Client: A tryptophan sits in one loop of the site on my target, a GAF domain-containing protein from an unclassified Sphingomonas.

The target sequence, possibly a single domain, is: MGVSYFSPPPTGANEAERERAVIESGAIDARGDTVLGTICVELCRQVRGKAALLSILYGETQYVIAAHGFAIGAYSRKNSLSGHALYADDDLFVVPDLAADKRFAENPWVNGEVARFRFYTASLIRPHGRLPVGVISVLDDKPRPSISPAEREVMLAAAADMAARIVQISQDRNTAPVPD

The starting 75-residue minibinder is: MVEIRMDPERGILSMTMSDGGLAVLLNPGGVPLSALPPFPLSEEEVEESIENAELLSPEVKRRLREALEEYKRSR

Modelled complex:
């Protein structure tokens, strides 16, 4: 049994500024919101995936704050798929077959140690329009050669809806009585 | 091989992957994982998560269930 190697996700030149945006957005504190959870359920149906998850990346951690078909929890960023999606060049990050991609083939989420993820797509979450705090992603255990234009639009719309919902949750929290 | 750990004093259920990656699935006290904000994870949430996680390997799901049930019996 050989040593498993895979590419860790990149960190961008603006990571400190992005992390400030994460804290300012209040996104991690949106955990458990039923509207965000409902969007994850609908994404699985509309994009035909077995899991959908809203991941917020801060420090060395991927915080899964809403999900369907996947566990809400705190996960290491270093072996996350979302860490790669965060700095991708396209509006939508798509990997047709994670097992056929050298960045991911030996990843514990792909290689059978924990799971056998195959298809992955993710769209950036930008609560204030510029800096991404995380991604909304859809996963499946079967590869797919492509995502349809309709499914692409569903992913992008869900990302916008989730970003707006995160802002709304933060605004509601800021209008509640606060001691100071 | 994945190592599943239950810390009965803090109520933290976690797994460590062979690459050193970590997942924290139960953390009812919201114990910070460093200087980060609290992220509480309840027993009900983890039970639903494990049951609904179709993409997790069946062996990992079984072991997570067993660890959680052992913890519930011990407290």
């Amino acid at each position: 049994m050989g040593v498993s190697y895979f590419s860790p996700p990149p960190t961008g030149a603006n990571e400190a500024e992005r992390e400030r945006a994460v804290i300012e957005s209040g996104a991690i504190d949106a955990r458990g919101d039923t509207v965000l959870g409902t969007i994850c359920v609908e994404l699985c149906r509309q994009v035909r995936g077995k899991a959908a998850l809203l991941s917020i990346l801060y420090g060395e951690t991927q915080y899964v704050i809403a999900a369907h078909g996947f566990a809400i929890g705190a996960y290491s960023r270093k072996n996350s798929l979302s860490g790669h999606a965060l700095y991708a060049d396209d509006d939508l990050f798509v990997v047709p077959d994670l097992a056929a991609d050298k960045r991911f083939a030996e990843n514990p989420w792909v290689n059978g140690e924990v799971a056998r993820f195959r298809f992955y797509t993710a769209s950036l979450i930008r609560p204030h329009g510029r800096l991404p705090v995380g991604v909304i992603s859809v996963l499946d255990d079967k590869p797919r050669p492509s995502i349809s234009p309709a499914e692409r639009e569903v992913m992008l719309a869900a990302a916008a809806d989730m970003a707006a919902r995160i802002v709304q949750i933060s605004q509601d929290r800021n209008t509640a009585p606060v001691p100071d | 091989m994945v190592e599943i750990r239950m810390d009965p004093e803090r109520g933290i259920l976690s797994m460590t992957m062979s690459d050193g990656g970590l997942a924290v699935l139960l953390n009812p006290g919201g114990v910070p994982l460093s200087a980060l904000p609290p992220f509480p994870l309840s027993e009900e949430e983890v039970e639903e998560s494990i049951e609904n996680a179709e993409l997790l390997s069946p062996e990992v799901k079984r072991r997570l269930r067993e660890a959680l049930e052992e913890y519930k019996r011990s407290r």

Consultant: That is target W109, which lies against binder M15 and M17. All structures and binding effects here are computed judgments of a modelled interface, not measurements.

Client: What do the binder swaps V24I+F39L do?

Consultant: V24 pairs backbones with target A74, while loop residue F39 rests on target I28, R31, Y63, I65 and G73. Predicted binding is essentially unchanged, so the start remains the baseline. Isoleucine preserves the pairing. Leucine keeps only R31 and Y63, which may be enough packing.

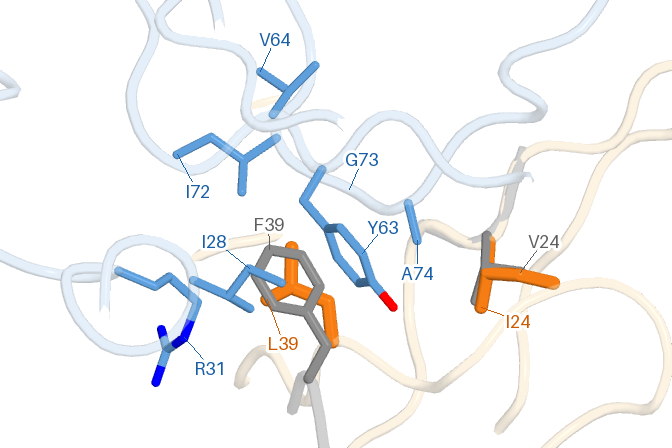
F39L+V24I near target I28, R31, Y63 and A74, with old side chains gray, new ones orange and target residues blue. These views use one predicted model apiece and draw its polar contacts as dashes; the text follows the consensus of the predictions, so the two can differ.

Client: And D19N+L55D?

Consultant: Both are in loops. D19 hydrogen-bonds to target K78 and N79; L55 lies against target K50, F117, L139 and D141. The modelled interaction gets much weaker, with no reliable placement of the binder. A charge beside hydrophobic residues may be costly, but either swap could be responsible.

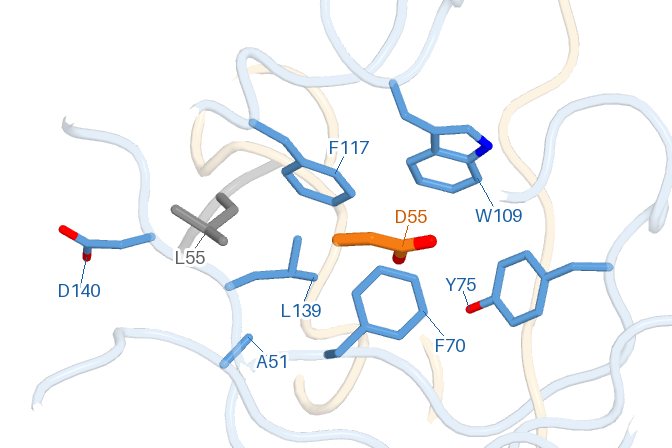
L55D overlaid on the earlier pose, near target F70, F117 and L139.

Client: How about S18N+A23E?

Consultant: Loop residue S18 hydrogen-bonds to target E113, and strand residue A23 touches target Y75. Predicted binding is greatly reduced, and the pose is uncertain. Glutamate may suit the aromatic surface poorly, or asparagine may disturb serine's bonds.

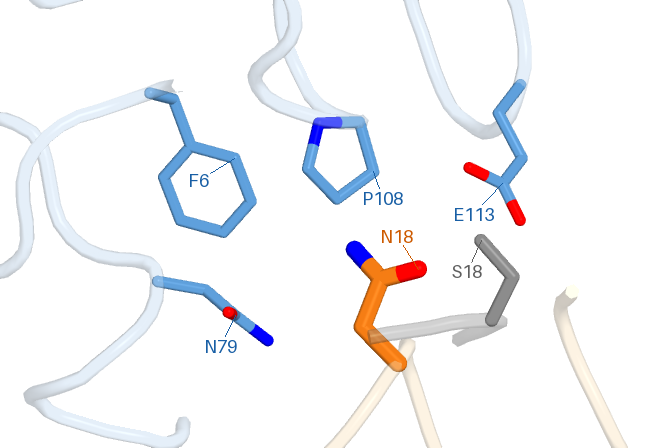
S18N with target F6, N79, P108 and E113.

Client: What about L33S?

Consultant: This loop leucine has no lasting target contact. The swap is predicted to boost binding and joins the baseline. Serine makes no steady contact either. Binder A53 gains target F70 and binder L41 loses target I72, which does not clearly explain the result.

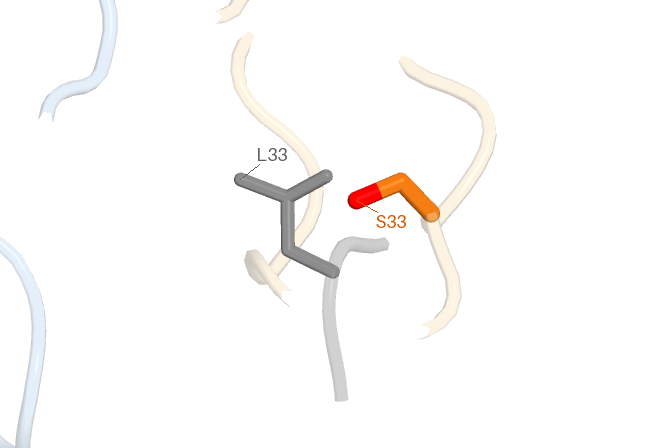
L33S, with the old binder overlaid on the new pose and no target residue close enough to draw.

Client: And G20E+E54Y+V60R?

Consultant: Strand residue G20 grazes target K78, loop residue E54 target K50 and G69, and helical V60 target E113 and V114. The modelled interaction gets far weaker. No dependable pose emerges; added bulk or charge might disturb the fold or interface.

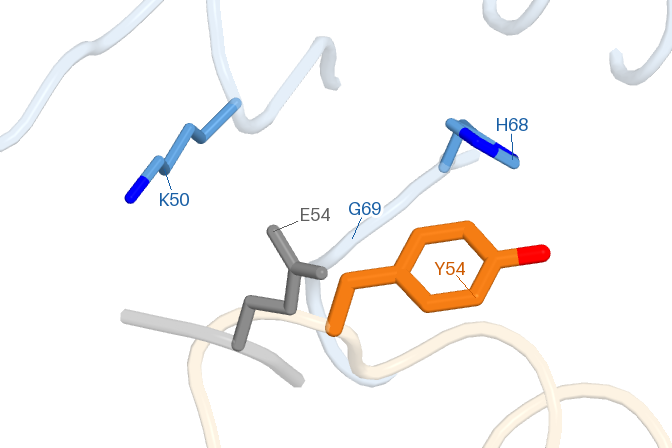
E54Y with target K50, H68 and G69.

Client: How does V24A+E45M+E54R fare?

Consultant: V24 pairs with target A74, helical E45 forms a salt bridge with target R31, and E54 is peripheral. Predicted binding is sharply reduced. The pairing survives and R54 gains a backbone bond to target G69, but methionine cannot keep the bridge. That loss may contribute, though no swap is isolated.

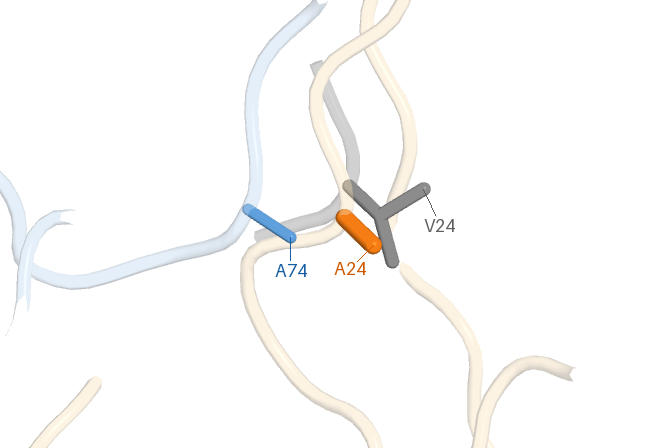
V24A beside target A74.

Client: What happens with D19E+S49A+L56Q?

Consultant: D19 bonds to target K78 and N79, helical S49 touches target A71, and loop residue L56 skims target W109, V114 and A115. This candidate is predicted to diminish binding greatly. Its placement is unreliable, so overreach by the longer glutamate and loss of leucine's hydrophobic support are only guesses.

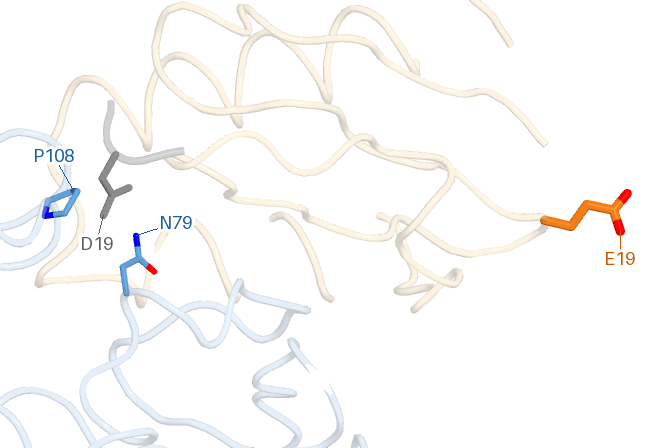
D19E overlaid on the earlier pose, beside target N79 and P108.

Client: And L22E+A23I?

Consultant: In the binder's pairing strand, L22 bonds through its backbone to target S76, and A23 touches target Y75. The modelled interaction gets much weaker. The backbone bonds persist and isoleucine also reaches target W109, but binder L25 loses Y75. Branching may crowd the strand, or the new charge may be unwelcome.

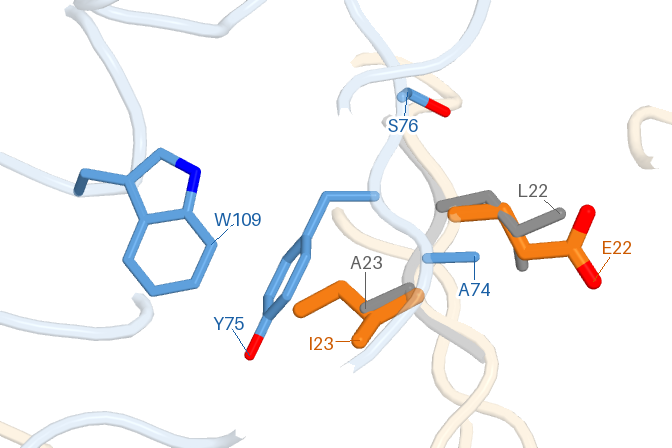
L22E+A23I with target A74, Y75, S76 and W109.

Client: What does F39E do?

Consultant: The ring covers a patch including target I28, Y63 and I65. Predicted binding is reduced. Glutamate offers only a backbone hydrogen bond to target R31. Since leucine is tolerated here, the patch probably wants hydrophobic contact more than a charge opposite the arginine.

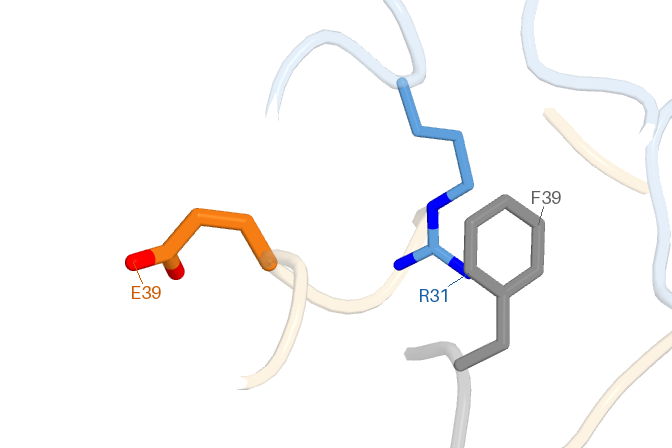
F39E beside target R31, with the old binder overlaid on the new pose.

Client: How about G21S+P32I+S57Q?

Consultant: Strand residue G21 brushes target S76, K78 and N79. In the loops, P32 has no steady contact and S57 pairs backbones with target V114. The modelled interaction gets stronger, and all three swaps enter the baseline. S21 hydrogen-bonds to target N79, I32 meets target Y63, and Q57 keeps the pairing while adding packing and a bond to target G112's backbone. Any of these could help.

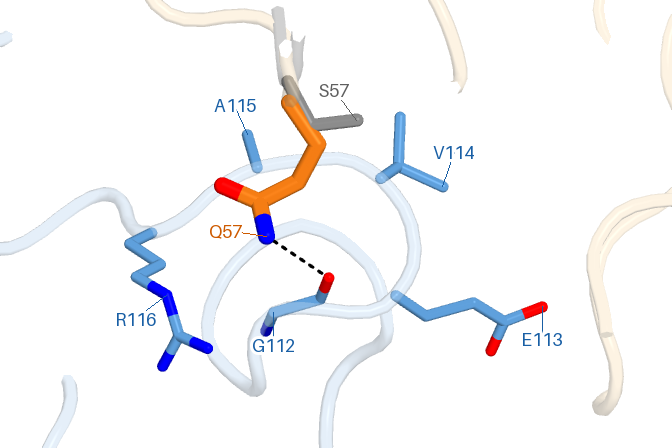
S57Q with target G112, E113 and V114.

Client: And L22F+P37V+E45W?

Consultant: L22 bonds to target S76, loop residue P37 touches target D29, and E45 bridges to target R31. Predicted binding is about level, so the baseline stands. F22 adds packing against target Y75 and S76, V37 against target I28 and Y58, and W45 against target R31 and G32. These gains may offset losing the salt bridge and some hydrogen bonds elsewhere.

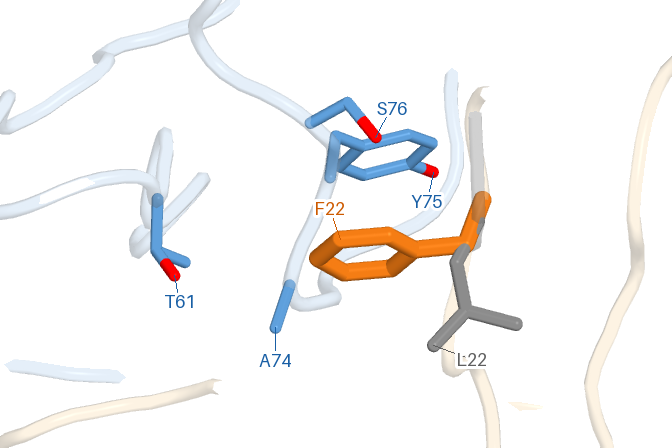
L22F with target T61, A74, Y75 and S76.

Client: What about V24I+L41A?

Consultant: V24 pairs with target A74, and loop residue L41 leans on target I72 and G73. The modelled interaction hardly changes, and neither swap is kept. Alanine merely grazes target R31, while the pairing persists, presumably because it needs only backbone atoms.

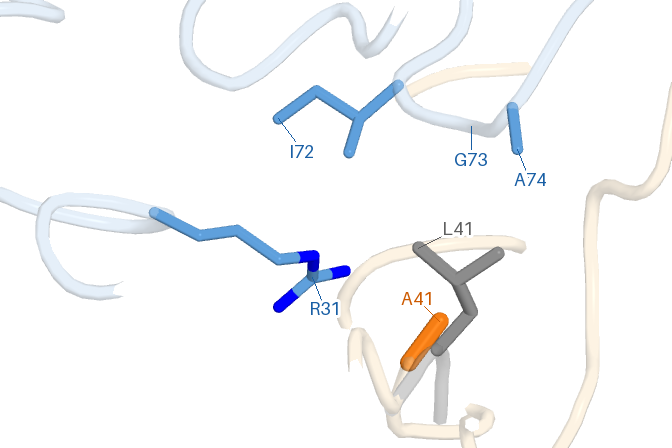
L41A with target R31, I72, G73 and A74.

Client: And L41A alone?

Consultant: The leucine again starts against target I72 and G73. Predicted binding is about the same, leaving the baseline in place. Alanine gives up that packing, suggesting it contributes little.

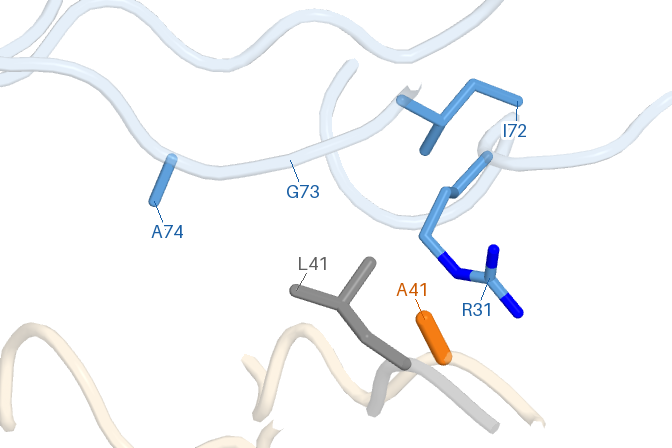
L41A near target R31, I72 and G73.

Client: How does V2K+M17V+N52T fare?

Consultant: Strand residue M17 nestles against target P108, W109 and V114. Loop residue V2 skims target E113, and helical N52 target G69 and F70. The candidate is predicted to diminish binding substantially. K2 and T52 stay peripheral, while V17 touches P108 and E113 but loses W109, as does binder M15. Valine's shorter reach is a plausible cause, though not an isolated one.

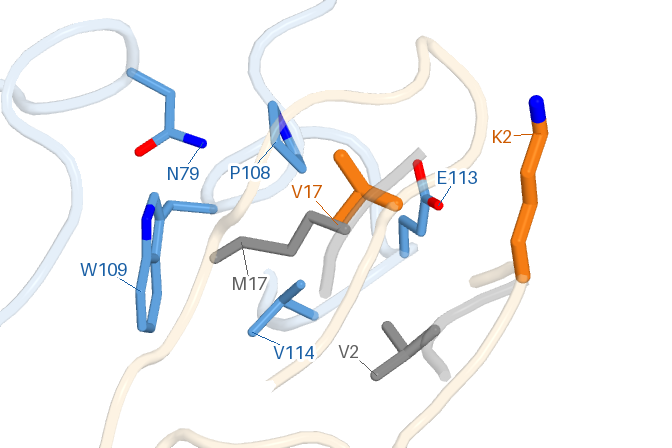
M17V+V2K with target P108, W109, E113 and V114.

Client: What happens with A23N?

Consultant: Alanine sits against target Y75. Predicted binding is practically unchanged, so A23 stays. Asparagine retains that contact and bonds to target S76's backbone, while binder L22 loses a bond to S76, perhaps an even trade.

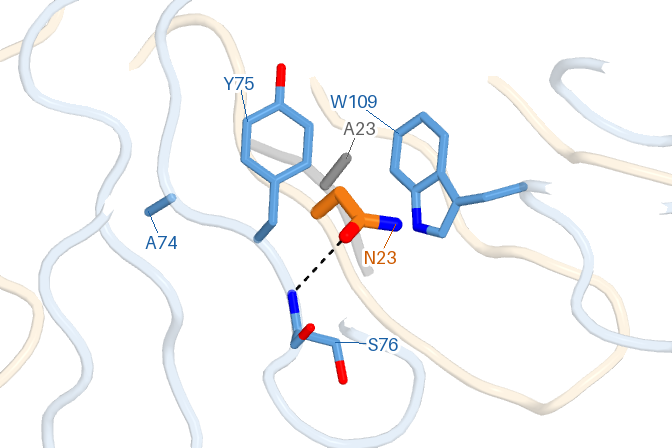
A23N with target A74, Y75, S76 and W109.

Client: And L25S?

Consultant: This strand leucine also rests on target Y75. The modelled interaction gets far weaker. Serine gains a backbone bond to target A74 but loses the packing, and binder M15 and D19 lose contacts too. Leucine's hydrophobic bulk likely helps seat the whole sheet.

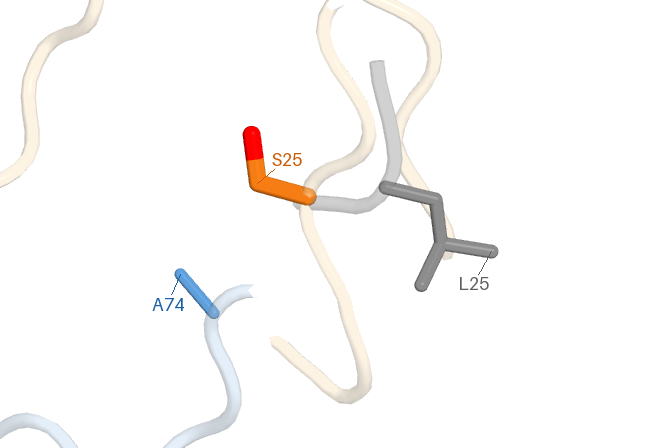
L25S beside target A74, with the old binder overlaid on the new pose.

Client: What about A35G+L36A?

Consultant: In this loop, A35 grazes target I23, and L36 contacts target I28, Y58 and Y63. Predicted binding is improved, making this candidate the baseline. A36 keeps Y58, G35 brushes it, and binder P37 shifts from target D29 to I23. Smaller residues may let the loop settle better, though their contributions cannot be separated.

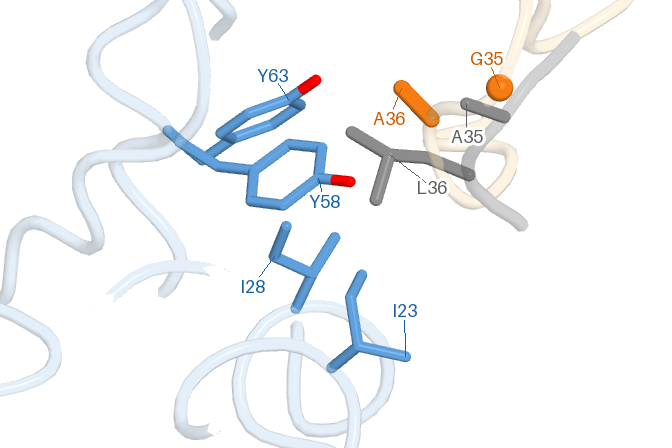
L36A+A35G with target I23, I28, Y58 and Y63.

Client: Which design is best overall?

Consultant: The one carrying G21S+P32I+L33S+A35G+L36A+S57Q. Its interface is confidently modelled, and predicted binding is greatly improved over the start.

Its sequence is: MVEIRMDPERGILSMTMSDGSLAVLLNPGGVISSGAPPFPLSEEEVEESIENAELLQPEVKRRLREALEEYKRSR

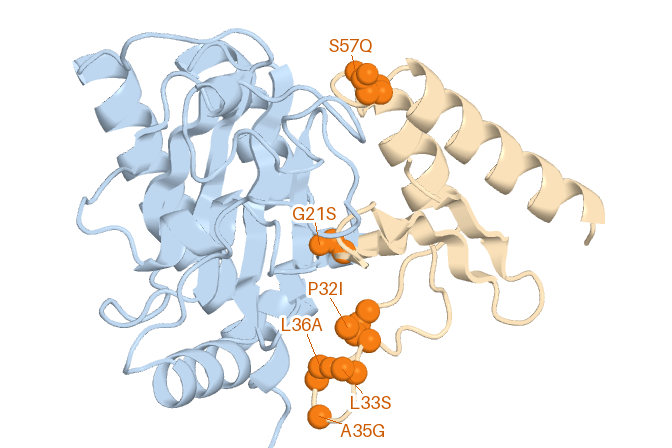
The final complex, target pale blue and binder pale orange, with side chains that differ from the start as orange spheres.

Client: What does this target want from a binder?

Consultant: The predictions favor a strand whose positions 22 and 24 pair backbones with target S76 and A74. The clearest side-chain preferences are hydrophobic: leucine at binder 25 against target Y75, and phenylalanine or leucine at 39 against target Y63. Alanine or asparagine fits at 23, serine beats leucine at 33, and 41 can shrink to alanine.

Evidence from combined swaps is less certain. It favors binder M17 reaching target W109, D19 and S21 bonding to target N79, S18 and Q57 bonding to the target's G112–V114 loop, hydrophobic residues at binder 32 and 55, and small ones at 35 and 36. Binder E45's salt bridge appears replaceable when other packing is added.

The predictions argue against serine at 25 and glutamate at 39 and, more tentatively, against shortening 17 or placing acidic residues at 22, 23 or 55.